Nanobody recognition of a WecB/TagA/CpsF family protein

The target was a bacterial polymer biosynthesis protein of the WecB/TagA/CpsF family, from Hyphomicrobiales, and the binder was a 120-residue nanobody. All structures and outcomes were computed predictions, and none was confirmed by experiment.

Target sequence: MQEQHCEQHRDIMGIRVAALKWGDALRNVEEALNADGPQRIFNFLNANNANLAMRNQTYWQGLRRCEVLPDGVGVDIASRTLYGTAFPANLNGTDLIPAVLVHIERPLTIALIGARPEILAKALVNFQAATPWHRFHAVSDGYFDQADSEAVLDRLAELDPDITLVALGSPAQELWIDSHIRPGHGRVVFGVGALFDFVSGSVARAPKYFRDLRIEWLWRLIQEPSRLWRRYILGNPVFLFNLLRYKLAGTNRNNRIMA

Starting design: QLQLVETGGGLVKPGGSLRLSCVVSGFGIKFASMAWVRQAPGKELEWVSDIIAEINDTYYADSVKGRFTISTDNAKNTLYLQMSSLKPEDTAVYYCARGKDLGSGDYDYWGQGTQVTVSS

Structure prediction before any mutation:
């Protein structure tokens, strides 16, 4: 057994990223929903927001205040480079959130925030159809005054949801969550990116073969190449450069941790 | 209603300066990725600059770096582009846009644009 991949977390550029198998990830979320402990906030790390974290200390510190899950090939490359092995699972939100909702059979109250109004409405219908034992509430689309979020937060507090899904896109969702989400705004909170677009059917999911090989980015490029070009093609060299710099600097990860 | 309204364009001599404004209603710009994108006559859209105001994260295209400054006034929900040392090749319609996702190059809302003409 390789000790470097047995830990529950791996340090990717100063960010603690969960190293969990699928079943353990589902149990971890279920435990968060059942416990009387503190609110749990989850975000996802990919190459693009890792690059932002490497150049912006405020964003980096925000990601350190929440629990972070691995999303995609870039962070697997980083894990293989730093620890000798890929993450046990790709815990991306577009696969993980539906799996959580199916896994938990007791009724939950789920708040939805984000996306265009029509996308949010379709996502709500599709979530209800797929997991009808849960209660879904469209608390807000993504077009509110995010700098003055009081009305949205009041609605969240009144709802007191088990899960709050924030789909404002990266980095707006991570920044908004860090700035505004408090106890009472959801037992468990996820920053989920494009989840509602996929659930609504406005963006096609890659076939299972592509997702199993972790090349979903190629499928996305085929479907909408101008839309995703920067994310998957132009961003990768910068990420690899930042990863190399981080590896050559050794274990300076603690030097970026400040209270 | 969501609306992005650009102003401040006009005719200016080479070497001159202009400040573009984009007043946004319907969403807050503080946490959003906001951008300026331009289109010269007969050319494709060209990204100019973007900003995420909450973390003071700014980027510039190489063609404008050192000459243009992107900023926000969050209280007025307004995006700015301060343009200096203007060149004839800066002649374009300038659009204010909201970025959809980090690094995607996709914009889900656009203003109507303001014309900037740099001519002798």
């Amino acid at each position: 057994m390789q000790e470097q991949h047995c830990e529950q977390h791996r340090d990717i550029m100063g960010i603690r990223v969960a190293a969990l198998k699928w079943g353990d990830a589902l149990r971890n979320v279920e435990e968060a929903l059942n416990a009387d402990g503190p609110q749990r906030i989850f975000n996802f790390l990919n190459a693009n927001n890792a690059n932002l974290a490497m150049r912006n200390q405020t964003y980096w510190q925000g990601l350190r205040r929440c629990e972070v899950l691995p999303d995609g090939v870039g962070v697997d490359i980083a894990s293989r480079t730093l620890y000798g092995t890929a993450f046990p699972a790709n815990l991306n939100g577009t696969d993980l959130i539906p799996a959580v909702l199916v896994h938990i059979e007791r009724p939950l109250t789920i708040a939805l925030i984000g996306a265009r109004p029509e996308i949010l409405a379709k996502a709500l219908v599709n979530f209800q159809a797929a997991t009808p034992w849960h209660r879904f509430h469209a608390v807000s689309d993504g077009y509110f005054d995010q700098a003055d979020s009081e009305a949205v937060l009041d609605r969240l507090a009144e709802l007191d949801p088990d899960i709050t899904l924030v789909a404002l896109g990266s980095p707006a969702q991570e920044l908004w969550i860090d700035s505004h989400i408090r106890p009472g705004h959801g037992r468990v909170v996820f920053g989920v990116g494009a989840l509602f677009d996929f659930v609504s059917g406005s963006v096609a999911r890659a076939p299972k073969y592509f997702r199993d090989l972790r090349i979903e980015w190629l499928w996305r490029l085929i479907q909408e190449p101008s839309r995703l070009w920067r994310r998957y093609i132009l961003g990768n060299p910068v990420f690899l450069f930042n990863l190399l710099r981080y590896k050559l600097a050794g274990t300076n990860r603690n030097n970026r941790i400040m209270a | 209603q969501l609306q992005l309204v650009e102003t401040g364009g006009g005719l200016v001599k080479p070497g001159g300066s202009l400040r573009l404004s984009c007043v946004v209603s319907g969403f807050g710009i503080k946490f959003a990725s906001m951008a300026w994108v331009r289109q010269a006559p007969g050319k494709e859209l060209e990204w100019v600059s973007d900003i995420i105001a909450e973390i003071n994260d700014t980027y510039y295209a190489d063609s404008v770096k050192g000459r243009f400054t992107i900023s926000t006034d969050n209280a007025k929900n307004t995006l700015y582009l301060q343009m200096s040392s203007l060149k004839p090749e800066d002649t374009a319609v300038y659009y204010c846009a909201r970025g959809k996702d980090l690094g995607s190059g996709d914009y889900d809302y656009w203003g109507q644009g303001t014309q900037v003409t740099v001519s002798s």

Numbering runs sequentially along each chain, without an antibody scheme, and residues belong to the binder unless assigned to the target.

The starting design used all three binding loops. In CDR1, Phe31 nestled among target residues including Ala172, Leu175 and Trp176. In CDR2, Ile55 lay against target Leu52 and Leu175, while Asp57 formed a salt bridge with target Arg55. In CDR3, Asp101 and Leu102 hydrogen-bonded to the backbone of target Ser170. This design was the first running best.

1. The first variant changed leucine 102 to histidine and aspartate 106 to glutamine in CDR3, and the modelled interface deteriorated sharply. Leu102 had rested against target Asn48, Leu52 and Pro171, and Asp106 had paired with target Arg227. No reliable pose emerged, but added polarity at 102 or the lost charge at 106 could have been responsible.

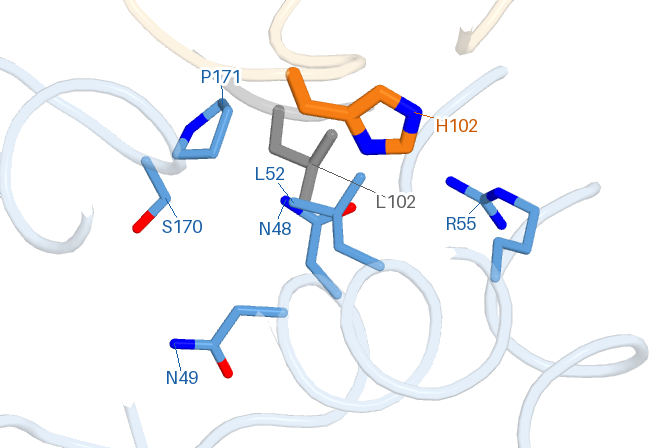
Leucine 102 to histidine (old side chain gray, new orange), with target Asn48, Leu52 and Pro171 in blue. Each close-up shows one of several predicted models, with close polar atoms joined by dashes; the text goes by what most predictions agree on, which may be fewer bonds.

2. Mutating lysine 100 to glutamate and aspartate 108 to leucine in CDR3 was predicted to be very harmful. Lys100 had only grazed target Asp197, whereas Asp108 had hydrogen-bonded to target Tyr143. The variant could not be placed confidently, so charge repulsion and loss of that bond remained possible explanations.

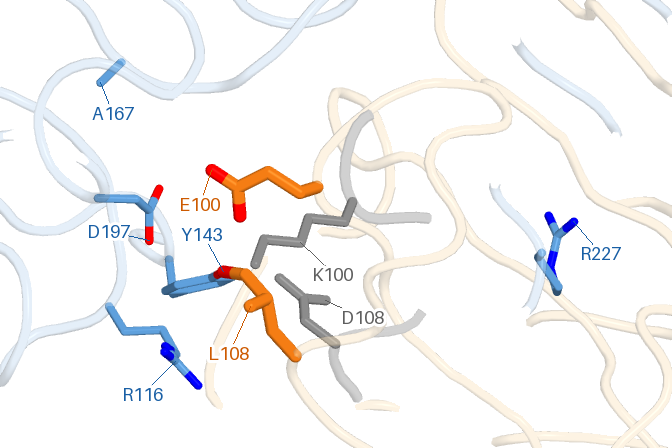
Lysine 100 to glutamate and aspartate 108 to leucine, with target Tyr143 and Asp197.

3. With phenylalanine 27 to arginine in CDR1, the modelled interface deteriorated. Phe27 had merely brushed target Phe144 and Asp145, and the new pose was uncertain, so the contacts did not explain the result.

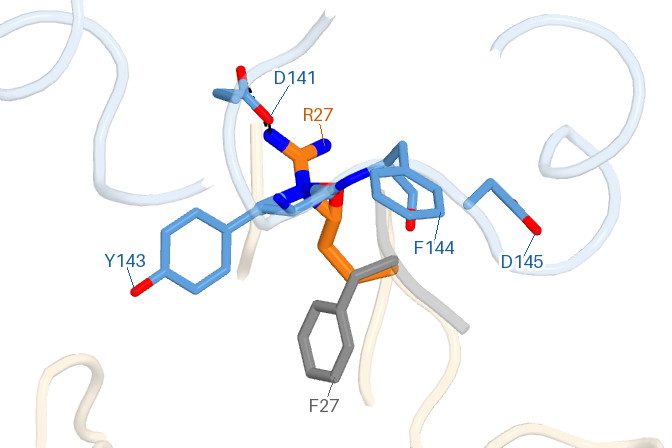
Phenylalanine 27 to arginine, with target Phe144 and Asp145.

4. Changing aspartate 101 to isoleucine in CDR3 was predicted to be strongly harmful, and no dependable pose remained. Aspartate had accepted a hydrogen bond from the backbone of target Ser170. A hydrocarbon side chain cannot do so, which probably accounted for the loss.

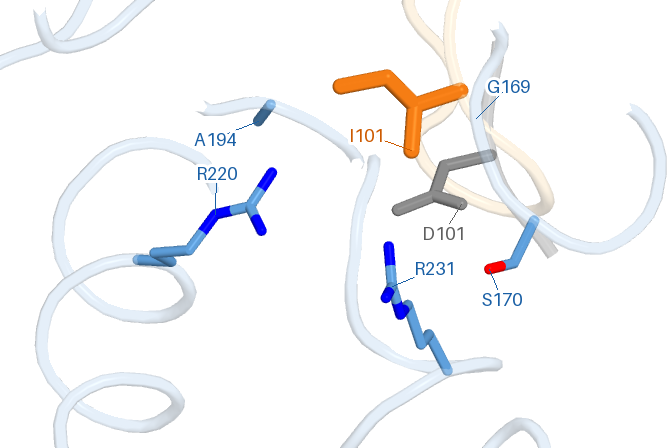
Aspartate 101 to isoleucine, with target Gly169 and Ser170.

5. Phenylalanine 31 to valine in CDR1 accompanied arginine 98 to histidine in CDR3, and the modelled interface deteriorated greatly. The pose was unresolved. Valine may have been too small for the broad patch around target Leu175 and Trp176, although Arg98 had also made contact, with target Tyr143.

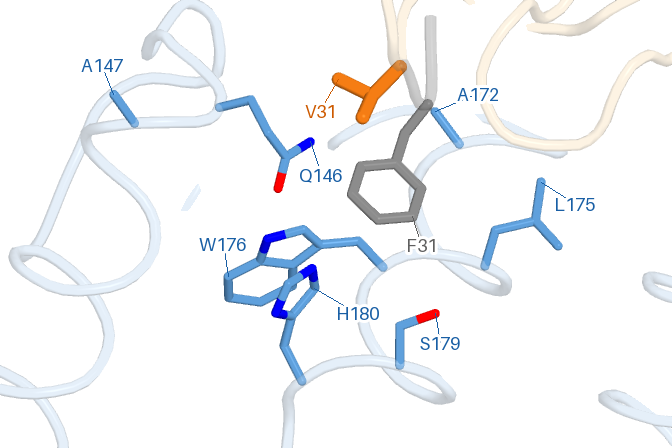
Phenylalanine 31 to valine, with target Ala172, Leu175 and Trp176.

6. Phenylalanine 31 to tryptophan, together with tyrosine 59 to tryptophan in CDR2, was predicted to be harmful. No convincing placement was found. The larger ring may have fitted poorly where Phe31 had packed, but the change at Tyr59, which had skimmed target Arg55, could not be excluded.

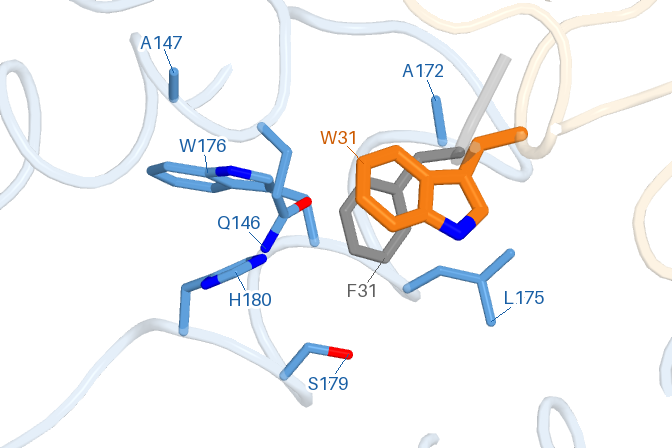
Phenylalanine 31 to tryptophan, with target Leu175, Trp176 and His180.

7. Glutamate 54 to aspartate in CDR2 accompanied glycine 103 to asparagine in CDR3, and the modelled interface improved. The shorter Asp54 gave up a hydrogen bond to target Ser179. Position 103 traded a backbone bond with target Arg231 for bonds to target Asn46, Asn48 and Tyr232, while Leu102 lost its packing against target Leu52. The new polar contacts may have helped, though neither mutation was tested alone. Both entered the running best.

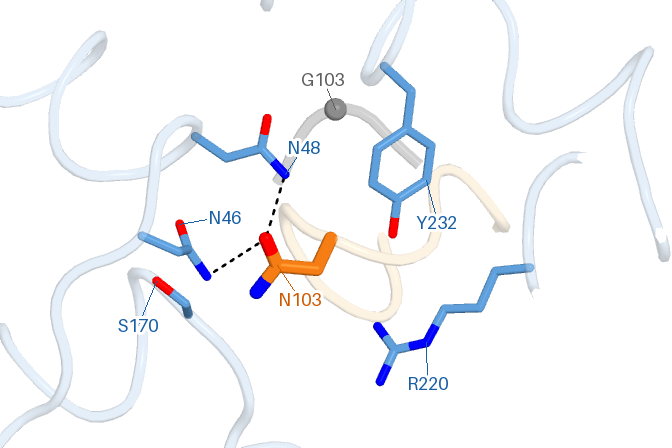
Glycine 103 to asparagine, superimposed, with target Asn46, Asn48 and Tyr232.

8. Changing leucine 102 to isoleucine and asparagine 103 back to glycine was predicted to be harmless but brought no gain. Ile102 kept the backbone bond to target Ser170 and reached target Leu52 and Pro171, perhaps offsetting the lost hydrogen bonds of Asn103. The running best stood.

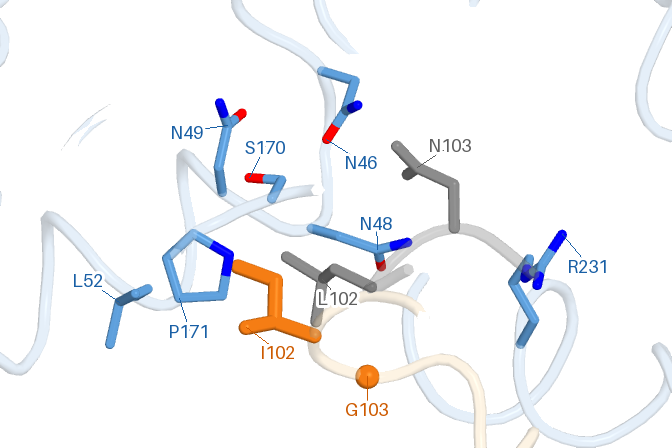
Leucine 102 to isoleucine and asparagine 103 to glycine, with target Asn48, Leu52 and Ser170.

9. With glycine 28 to glutamine in CDR1 and aspartate 57 to tryptophan in CDR2, the modelled interface deteriorated severely, leaving no trustworthy pose. Gly28 had lain loosely beside target Asp145. Tryptophan could not reproduce the salt bridge from Asp57 to target Arg55, a plausible cause that this variant did not isolate.

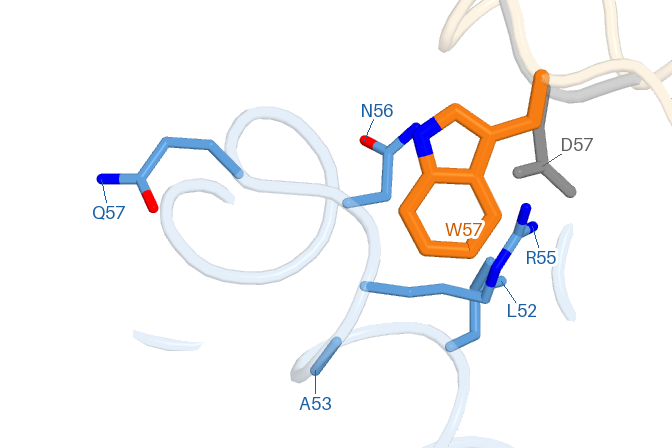
Aspartate 57 to tryptophan, superimposed, with target Arg55 and Asn56.

10. The pairing of aspartate 101 to leucine with leucine 102 to valine was predicted to be very harmful. Both original residues had bonded to target Ser170, and the new arrangement was uncertain. The result of variant 4 suggested that losing the carboxylate at 101 was sufficient.

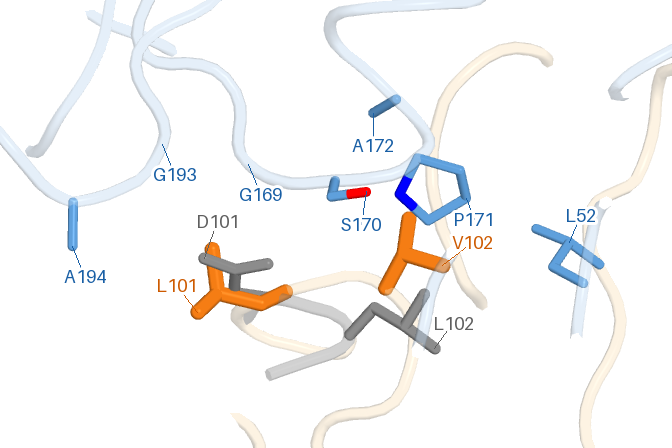
Aspartate 101 to leucine and leucine 102 to valine, superimposed, with target Ser170 and Pro171.

11. After mutation of asparagine 103 to glutamate and serine 104 to arginine, the modelled interface deteriorated steeply. Asn103 had bonded to target Asn46 and Asn48, and Ser104 had sat near target Arg227 and Arg231. Without a settled pose, an ill-suited charge at 103 or repulsion among arginines could only be suspected.

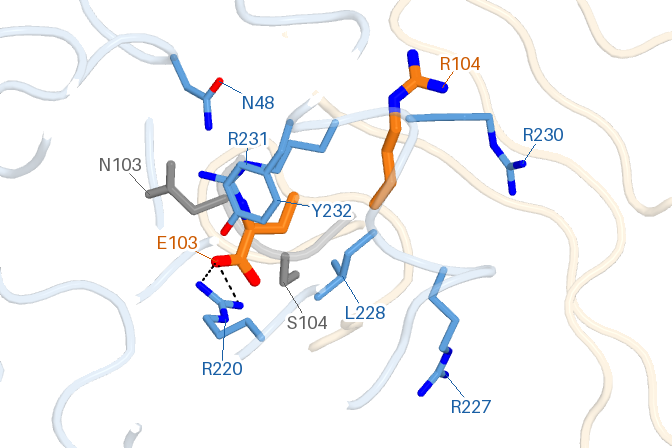
Asparagine 103 to glutamate and serine 104 to arginine, with target Asn48, Arg227 and Arg231.

12. Glycine 99 to glutamate, combined with leucine 102 to isoleucine in CDR3, was predicted to be helpful. Position 99 made no consistent target contact before or after. Ile102 and Ile52 gained packing against target Leu52, and Asp57 bonded to target Asn56, although Asn103 lost two hydrogen bonds. Better nonpolar packing may have outweighed that loss. Both mutations were carried forward.

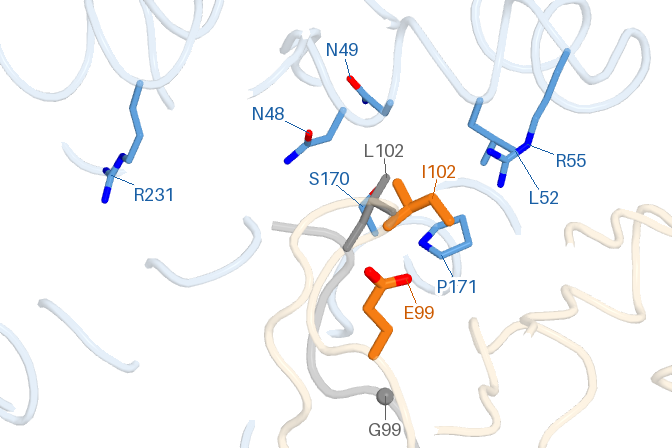
Glycine 99 to glutamate and leucine 102 to isoleucine, with target Asn49, Leu52 and Ser170.

13. On its own, isoleucine 102 to valine left the modelled interface essentially unchanged. Valine preserved the packing and the backbone bond to target Ser170, and also met target Pro171. The site apparently tolerated a smaller aliphatic group, but the running best kept isoleucine.

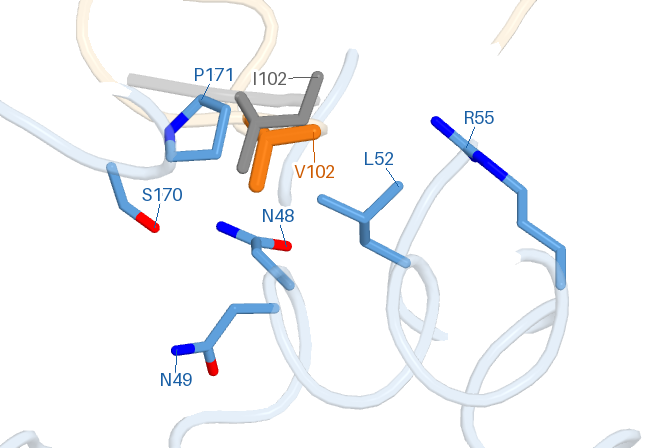
Isoleucine 102 to valine, with target Leu52, Ser170 and Pro171.

14. Changing alanine 32 to proline in CDR1 improved the modelled interface. Proline packed against target Ala172, which alanine had scarcely reached, and its ring may also have steadied the loop. Elsewhere, Ile55 met target Tyr59, and Asp106 regained its salt bridge with target Arg227. Pro32 joined the running best.

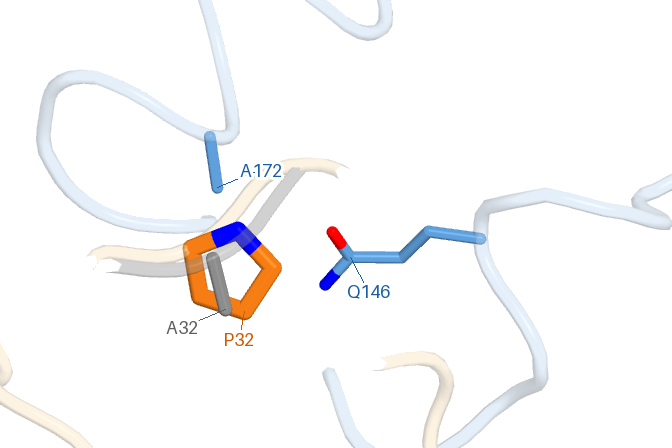
Alanine 32 to proline, with target Gln146 and Ala172.

15. Proline 32 to isoleucine, with asparagine 103 to tryptophan, was predicted to be harmful. Ile32 largely lost contact with target Ala172. Trp103 spread beyond target Asn48 to target Leu52, Pro171 and Arg231, but Ile52, Ile55 and Ile102 each lost some packing. The bulky ring may have displaced its neighbours, or removing proline may have been costly.

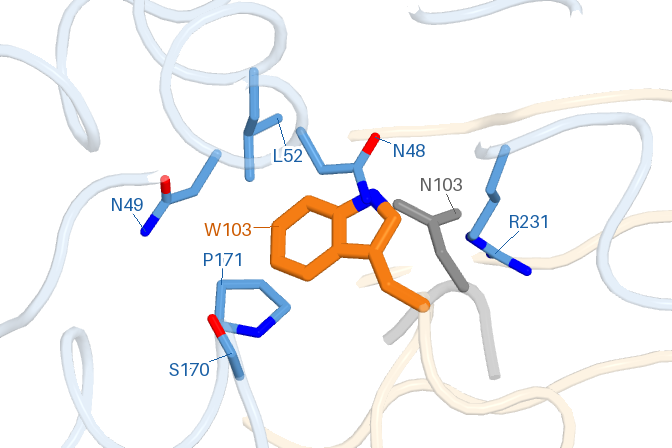
Asparagine 103 to tryptophan, superimposed, with target Asn48, Leu52 and Arg231.

16. With isoleucine 52 to valine in CDR2 and asparagine 103 to glycine, the modelled interface improved. Val52 kept contact with target Pro171 but left target Leu52, and Gly103 hardly reached target Asn48, which asparagine had bonded. Framework Val37 and Leu45 now met target Leu228, suggesting that the smaller residues let the nanobody settle differently. Both mutations were kept, their separate effects unknown.

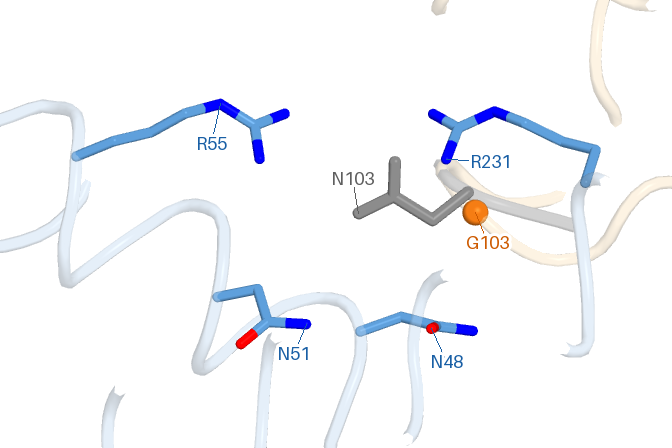
Asparagine 103 to glycine, with target Asn48 and Arg231.

Variant 16 was the best overall, with a modelled interface greatly improved over the start and a confident pose. It carried Pro32, Val52, Asp54, Glu99 and Ile102, while position 103 had returned to glycine.

Final design: QLQLVETGGGLVKPGGSLRLSCVVSGFGIKFPSMAWVRQAPGKELEWVSDIVADINDTYYADSVKGRFTISTDNAKNTLYLQMSSLKPEDTAVYYCAREKDIGSGDYDYWGQGTQVTVSS

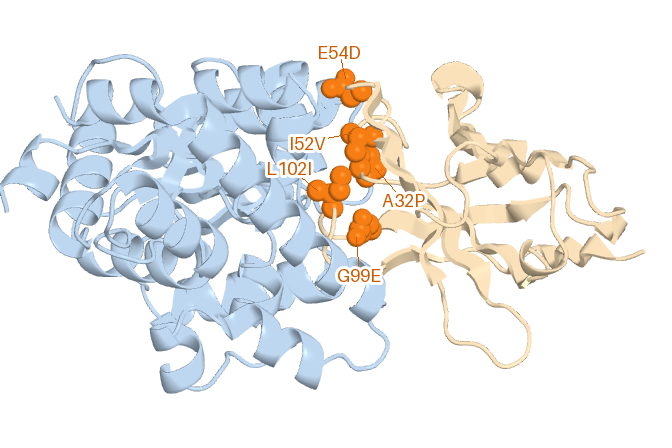
The final complex, with the target pale blue, the binder pale orange and side chains differing from the start as orange spheres.

For this target, the predictions favored aspartate at 101 to bond the backbone of target Ser170, followed by an aliphatic residue at 102, where isoleucine and valine served about equally. They favored phenylalanine at 31 and proline at 32 beside the target helix bearing Ala172. The best design also retained nonpolar Val52 and Ile55, paired Asp57 and Asp106 with target Arg55 and Arg227, and brought its framework against target Leu228. Position 103 accommodated glycine or asparagine.

The clearest changes to avoid were a hydrophobic residue at 101 and arginine at 27. Paired mutations argued less directly against resizing Phe31, removing the acids at 57, 106 or 108, placing histidine at 102, or adding bulk or charge at 103 and 104.